Shaping a nanobody against an acidic face of a DUF1292 protein

The surface covered by this nanobody combined an acidic helical stretch, hydrophobic side chains from the helix and neighbouring strands, and loops offering both charges and exposed backbone. It belonged to a DUF1292 domain-containing protein from Eggerthia catenaformis. All structures, and all judgements of whether a change strengthened, weakened or preserved binding, were computed rather than measured.

Target sequence: MPKQIQTMTFDNKTYEIIGIFEYEEKEYIALLTNDKKEDVYLFEYYQENNHYELFDIPDDIFDDVAEEFEFIVENQLFD

Starting nanobody: DVQLQASGGGSVQAGGSLRLSCVASQNIFIGYIVGWYRQVPGSQRERVALIASGRIRYAGSVEGRFTISRDNAKNSIYLQMNNLKPEDSAVYYCRAVGEGAYWGQGTQVTVSS

Predicted complex (target, then binder):
């Protein structure tokens, strides 16, 4: 089946979800802006009680999380 | 298919400067994480600069000397390299990662004492 594009709304902006992934037992989400003026955004991702929360990734682990995202895309590992 | 073309490498004396360019065949830098990597023979590729999540990140060894930038109107990203050192000698590669992942062809940078 063709994959459907999923979106979410955050700070009154709508984003396309590129994917959700795990790194060191935490989940992260990669978002693409619809306004086409910004890059890919990465956040910590938490889902509780059918709601989700996004948090900024701490600076000290950001490069590692970005590297994991790059690896996942390059190897086509999103499901 | 998307192609990235890196250029601007060359030979320079220590303390000198070079500016690398990477041009995409399609307008793909919008909505992609972009970066520059380098590799010396026998070693793994090392990330030197990254634009992601509204952040600009550098490897510690180049911070304060290298500047990554992006010009979406020209489908290009750049790496300004100042105060070059012999240990900066490497093949430099640009990369873009979003809904797909792409590497540019390398451009050689050689810094002599």
């Amino acid at each position: 089946m063709p994959k459907q594009i999923q979106t979410m709304t955050f700070d009154n902006k709508t984003y396309e979800i590129i994917g959700i992934f795990e790194y060191e037992e935490k989940e992260y989400i990669a978002l693409l802006t619809n306004d086409k003026k910004e890059d890919v955004y990465l956040f910590e991702y938490y889902q509780e009680n059918n709601h989700y929360e996004l948090f900024d990734i701490p600076d000290d682990i950001f490069d590692d999380v970005a590297e994991e995202f790059e690896f996942i895309v390059e190897n086509q590992l999103f499901d | 298919d998307v192609q990235l073309q890196a250029s601007g490498g060359g030979s320079v004396q220590a303390g000198g400067s070079l500016r690398l360019s990477c041009v995409a065949s399609q307008n793909i830098f919008i909505g992609y994480i972009v970066g520059w990597y380098r590799q010396v023979p026998g070693s793994q590729r090392e990330r030197v600069a990254l634009i992601a999540s509204g952040r600009i990140r550098y490897a510690g060894s180049v911070e304060g000397r290298f500047t990554i930038s992006r010009d979406n109107a020209k489908n290009s990203i750049y790496l300004q390299m100042n105060n070059l050192k012999p240990e900066d000698s490497a093949v430099y590669y640009c990369r873009a990662v979003g809904e797909g992942a792409y590497w540019g062809q390398g451009t050689q940078v050689t810094v002599s004492s």

Residues are numbered sequentially along each chain, without an antibody numbering scheme. In the starting model, the binder's CDR1 lay beside the target loop from Lys36 to Val40, CDR2 reached target Asp39 and Phe62, and CDR3 and several framework residues met the helix around target Glu70 and Glu74. Each candidate was made from the best design so far, called the parent.

Candidate 1 combined p.Ile30Glu in CDR1 with p.Val97Ile in CDR3 and was predicted to bind worse. Binder Ile30 had rested against target Lys36, and binder Val97 against target Phe69, Glu70 and Val73. The candidate could not be placed reliably on the target. Added negative charge near an acidic loop or extra bulk against the helix might have been responsible.

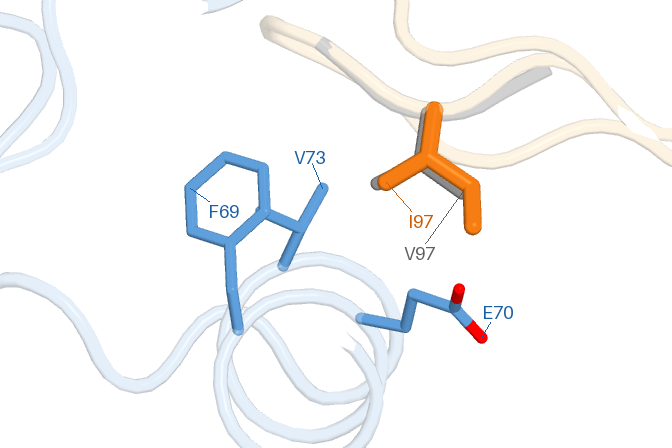
The replacement p.Val97Ile, with the old side chain in gray, the new one in orange, and target Phe69, Glu70 and Val73 in blue. Dashes in these pictures mark polar contacts in a single prediction; the text follows the consensus of the predictions, so the two can differ.

Candidate 2 carried p.Gly31Ser in CDR1, and predicted binding was weaker. The glycine had formed a backbone hydrogen bond with target Glu38, whereas serine only grazed target Val40. Binder Arg70 picked up a bond to that glutamate's backbone, but binder Ile30 and Ala52 lost their contacts with target Lys36 and Asp39, respectively. The loop apparently shifted without gaining useful packing in return.

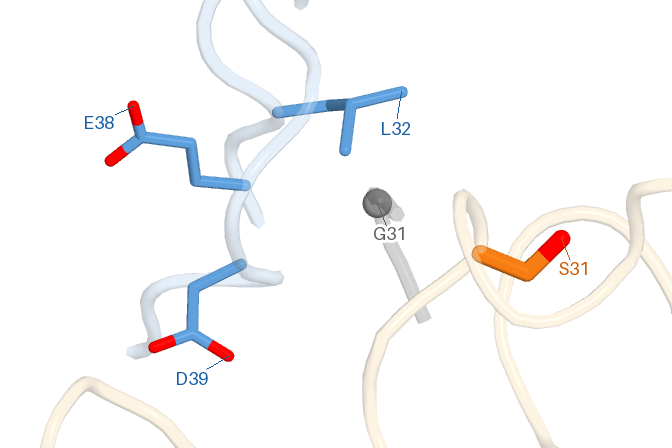
The replacement p.Gly31Ser beside target Leu32, Glu38 and Asp39.

Candidate 3 paired p.Tyr32Met in CDR1 with p.Leu50Ile in CDR2, leaving predicted binding about the same. Old and new side chains alike made only glancing contact, position 32 near target Asp39 and Val40, and position 50 near target Ala66 and Glu70. Binder Ala52 lost its hydrogen bond to target Asp39 at no evident net cost. The parent was retained.

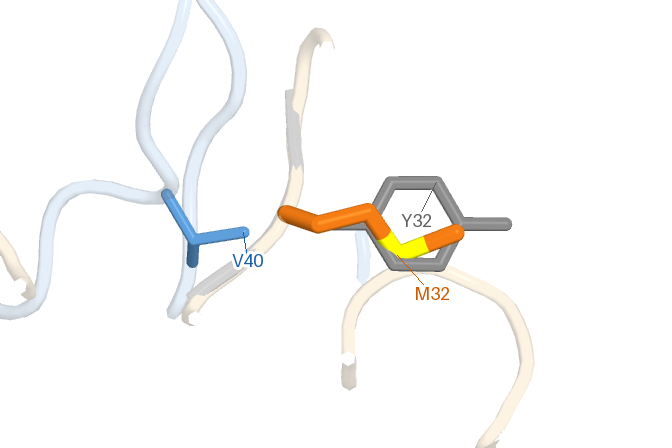
The replacement p.Tyr32Met near target Val40.

Candidate 4 introduced p.Ser53Thr and p.Arg57Tyr in CDR2, along with p.Val97Thr, and underperformed in silico. Binder Ser53 had hydrogen-bonded to target Asp39, Val40 and Leu42, while binder Arg57 formed salt bridges with target Asp59 and Asp63. No dependable binding arrangement emerged. Crowding at 53, lost charge at 57 and a hydroxyl in the packing site of 97 were all plausible causes.

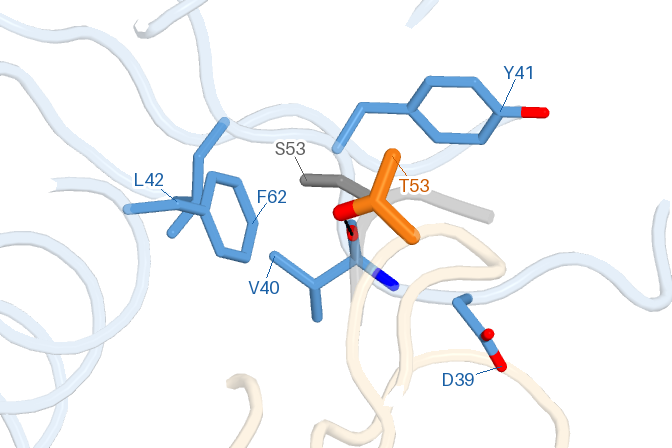
The replacement p.Ser53Thr among target Asp39, Val40, Tyr41, Leu42 and Phe62.

Candidate 5, p.Gly98Asn in CDR3, was predicted to impair binding. The glycine had skimmed a hydrophobic patch formed by target Ile18, Val40, Phe69 and Val73. A polar amide may have fitted poorly there, although the resulting complex was too uncertain to show this.

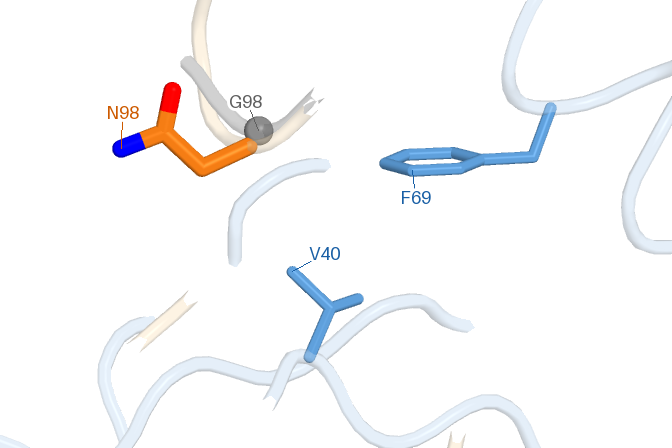
The replacement p.Gly98Asn near target Val40 and Phe69.

Candidate 6, p.Gly98Ser at the same position, was predicted to improve binding. Serine kept glycine's light contacts and also brushed target Leu32, while binder Ala52 lost its bond to target Asp39. A small side chain perhaps filled spare room, but such faint contacts did not fully explain the gain. This candidate became the parent.

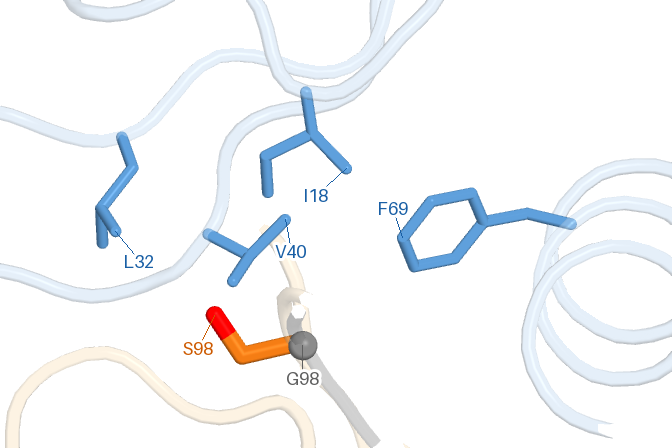
The replacement p.Gly98Ser with target Ile18, Leu32, Val40 and Phe69.

Candidate 7 combined p.Leu50Arg in CDR2 with p.Gly100Glu in CDR3 and outperformed the parent in silico. Where leucine had hardly reached the helix, binder Arg50 formed salt bridges with target Asp63, Glu67 and Glu70 and lay against Ala66. Binder Arg47 gave up its own bridge to target Glu70. Position 100 only skimmed target Val73 before and after, so placing a positive charge in the acidic cluster seemed the likelier explanation, though neither replacement was tested alone. Both were carried forward.

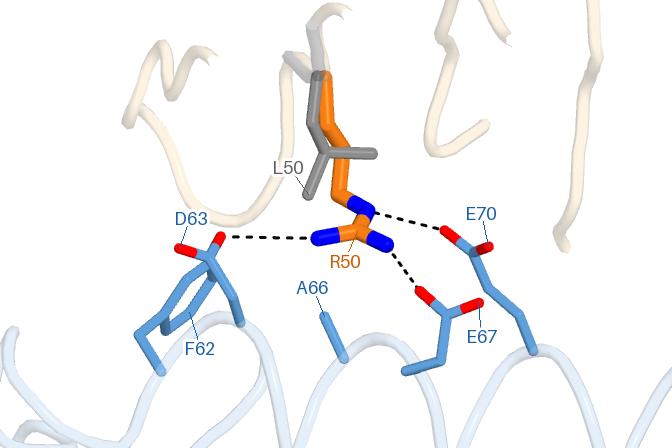
The replacement p.Leu50Arg facing target Phe62, Asp63, Ala66, Glu67 and Glu70.

Candidate 8 brought together p.Tyr32Val, p.Arg55Asn and p.Arg95Asp, one in each CDR, and predicted binding was far weaker. Binder Tyr32 had been peripheral, but binder Arg55 had paired with target Asp59, bonded to the backbone of Ile57 and leaned on Phe62. Binder Arg95 had bridged target Glu70 and Glu74. The model found no convincing placement, plausibly because the arginines were gone and an aspartate now faced like charges.

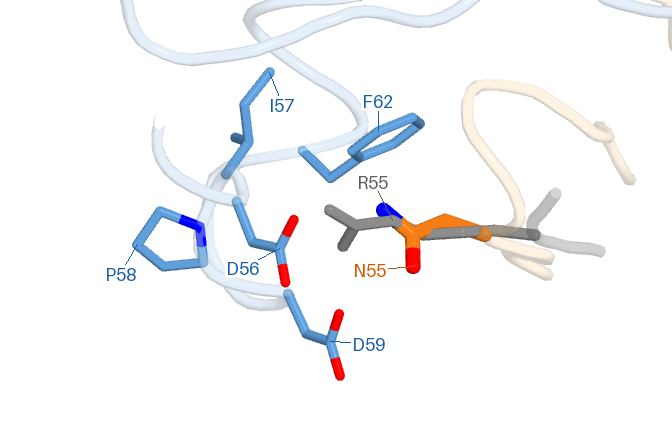
The replacement p.Arg55Asn beside target Ile57, Pro58, Asp59 and Phe62.

Candidate 9 carried p.Tyr32His in CDR1 and p.Ala101Ser in CDR3, and predicted binding was essentially unchanged. The histidine stayed at the margin. Binder Ser101 added a hydrogen bond to the existing packing against target Glu74, and binder Arg70 gained a salt bridge with target Asp39. New polar contacts must repay the cost of displacing water, which may explain the lack of benefit. Neither replacement was kept.

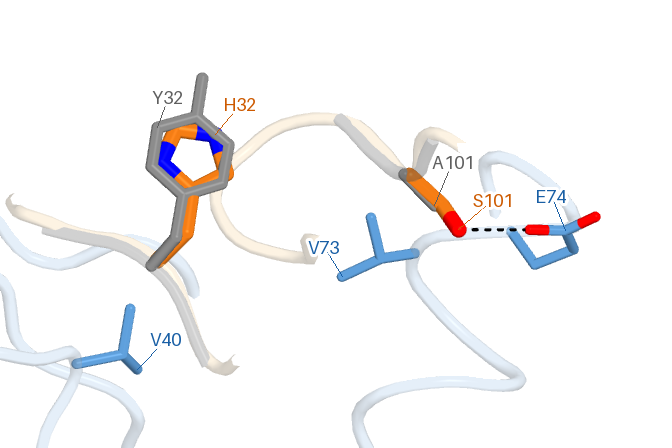
The replacements p.Ala101Ser and p.Tyr32His with target Val40, Val73 and Glu74.

Candidate 10 combined p.Phe29Leu, p.Gly54Leu and p.Ser98Arg, again one per CDR, and the modelled interface deteriorated sharply. Position 29 lost its faint contact with target Glu38, and position 54 its backbone hydrogen bond to target Asp39. Binder Arg98 pressed against target Leu32 and Val40, putting a charge on hydrophobic surface. Binder Arg47 and Arg50 gained helix contacts, but binder Arg57 lost its bridge to target Asp63, and binder Glu99 left target Ile18. No single cause could be separated out.

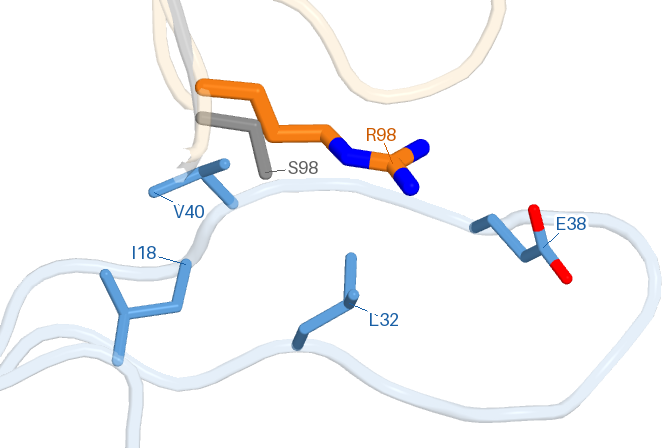
The replacement p.Ser98Arg among target Ile18, Leu32, Glu38 and Val40.

Candidate 11, p.Ile30Ser in CDR1, performed about as well as the parent in silico. In this parent the isoleucine only grazed target Glu38. Serine hydrogen-bonded to the backbone of target Lys36, nestled against Lys37 and paired backbone to backbone with Asp39. These contacts did not explain the neutral result, and the parent stayed in place.

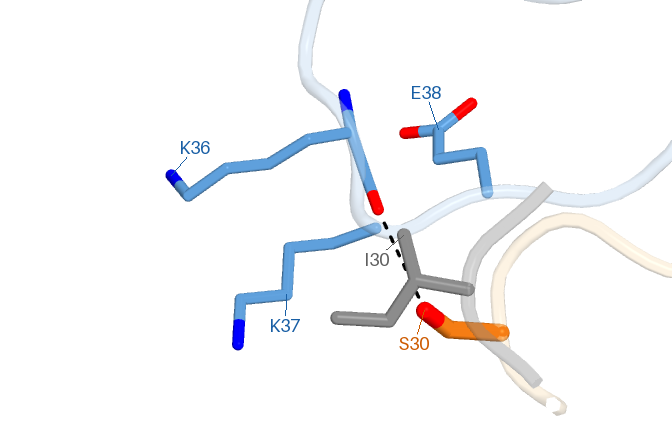
The replacement p.Ile30Ser beside target Lys36, Lys37 and Glu38.

Candidate 12 altered consecutive CDR1 residues with p.Ile30Ser, p.Gly31Tyr and p.Tyr32His, and the modelled interface improved. Binder Ser30 made the contacts just described and also a backbone bond to target Glu38, previously the partner of binder Gly31. The new Tyr31 lay against target Leu32 and Lys36, while binder His32 remained marginal. Target Asp39 gained a salt bridge from binder Arg70 and lost its bond with binder Gly54, and binder Glu99 reached target Leu32. Since the serine and histidine had each appeared in neutral candidates, tyrosine packing plausibly contributed, though it might have needed its new neighbours. All three replacements passed into the parent.

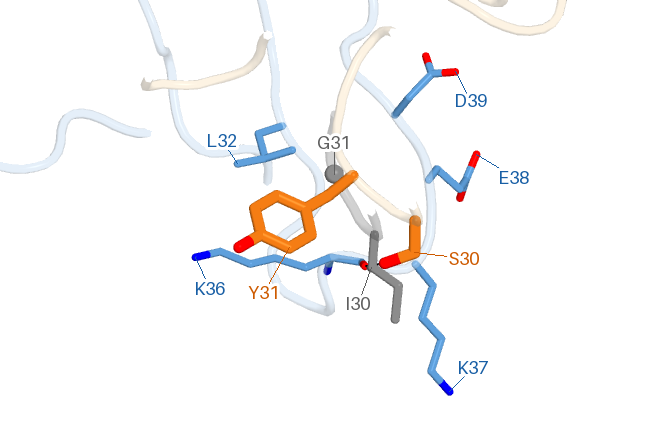
The replacements p.Gly31Tyr and p.Ile30Ser with target Leu32 and Lys36 through Asp39.

Candidate 13 paired p.Ser30Gln with p.Arg95Trp and was predicted to bind far worse. Glutamine preserved serine's loop contacts, but tryptophan merely rested on target Glu70, where arginine had formed salt bridges with both Glu70 and Glu74. Binder Arg47 moved from target Asp63 to Glu67 and Glu70, and binder Tyr31 lost target Leu32. Lost charge pairing at position 95 was the more likely cause, although it was not isolated.

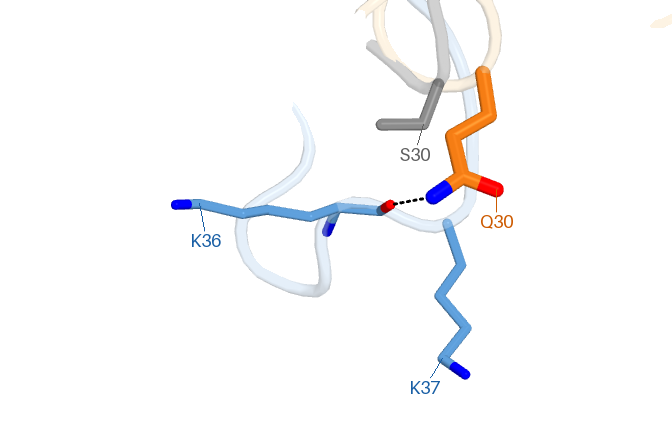
The replacement p.Ser30Gln next to target Lys36 and Lys37.

Candidate 14 introduced p.Val97Tyr and p.Ser98Phe in CDR3, and predicted binding was much weaker. Binder Val97 had fitted against target Glu70 and Val73, with binder Ser98 just reaching the hydrophobic patch. No trustworthy complex was obtained. Adjacent aromatic rings probably needed more room than this surface offered, despite its nonpolar character.

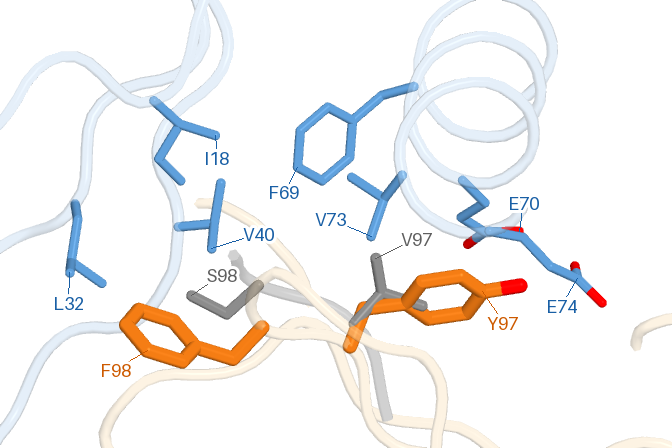
The replacements p.Val97Tyr and p.Ser98Phe facing target Ile18, Leu32, Val40, Phe69, Glu70 and Val73.

Candidate 15, p.Ile33Val in CDR1, underperformed by a wide margin in silico. Valine still touched target Val40 and Phe69, as isoleucine had. However, binder Ser30 lost its backbone bond to target Glu38, and the side chain of binder Ser53 lost its bond to the backbone of target Val40, while binder Gly54 regained target Asp39. Removing a single carbon may have loosened packing that positioned the neighbouring loops, though the contact changes were modest for so large an effect.

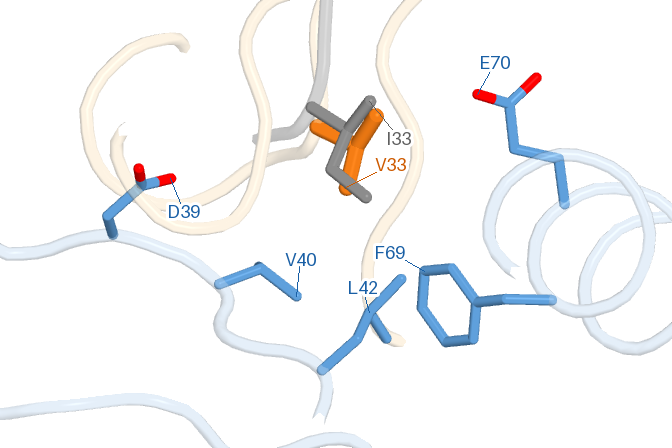
The replacement p.Ile33Val among target Asp39, Val40, Leu42, Phe69 and Glu70.

Candidate 16 combined p.His32Trp with p.Arg95His and was predicted to impair binding severely. Tryptophan remained peripheral, while binder Ser30 lost contact with target Lys36 and Lys37, and binder Tyr31 with target Leu32. Histidine at 95, shorter than arginine and mostly uncharged, scarcely reached target Glu70 and Glu74. Both the disturbed CDR1 and the missing salt bridges could have contributed.

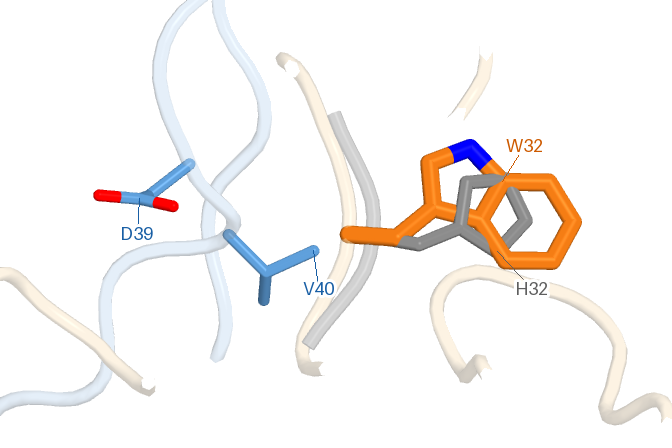
The replacement p.His32Trp near target Asp39 and Val40.

Candidate 17 carried p.Ser30Asn, p.Tyr31Phe and p.Arg95His, and it too was predicted to bind far worse. Asparagine lost serine's hydrogen bonds to the target loop, and the ring at 31 moved from target Leu32 and Lys36 to Lys37 and Glu38. Binder His95 again formed no salt bridges, and a new one between binder Arg47 and target Glu67 evidently did not compensate. Every candidate lacking Arg95 had fared much worse, although always with other replacements present.

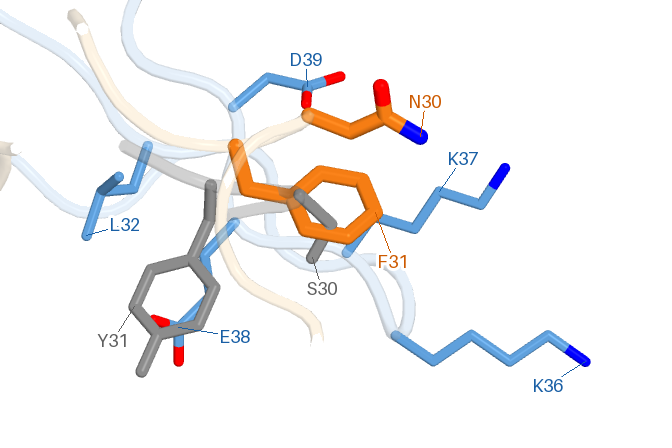
The replacements p.Tyr31Phe and p.Ser30Asn beside target Leu32 and Lys36 through Asp39.

Candidate 12 was therefore the best design overall, carrying p.Ile30Ser, p.Gly31Tyr, p.Tyr32His, p.Leu50Arg, p.Gly98Ser and p.Gly100Glu. It was predicted to bind far better than the starting nanobody, and its interface was modelled with confidence.

Final nanobody: DVQLQASGGGSVQAGGSLRLSCVASQNIFSYHIVGWYRQVPGSQRERVARIASGRIRYAGSVEGRFTISRDNAKNSIYLQMNNLKPEDSAVYYCRAVSEEAYWGQGTQVTVSS

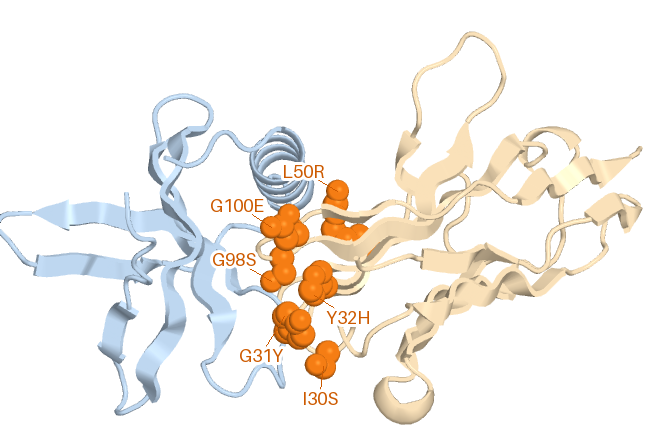
The whole final complex, with the target in pale blue, the binder in pale orange, and side chains that differ from the start as orange spheres.

Taken together, the predictions favored a binder that met this target's acids with long, positive side chains: arginines at 47, 50, 55, 57 and 95 along target Asp59, Asp63, Glu67, Glu70 and Glu74. Around target Val40, Phe69 and Val73 they favored a close match in size, with binder Ile33, Val97 and a small Ser98. Exposed target backbone was well served by binder Ser30 and Ser53, with binder Tyr31 covering target Leu32 and Lys36, while binder positions 32 and 100 made little direct contact. The changes to avoid, mostly inferred from combined replacements, were removing interface arginines, especially Arg95, shortening Ile33, and putting larger side chains at binder positions 97 and 98.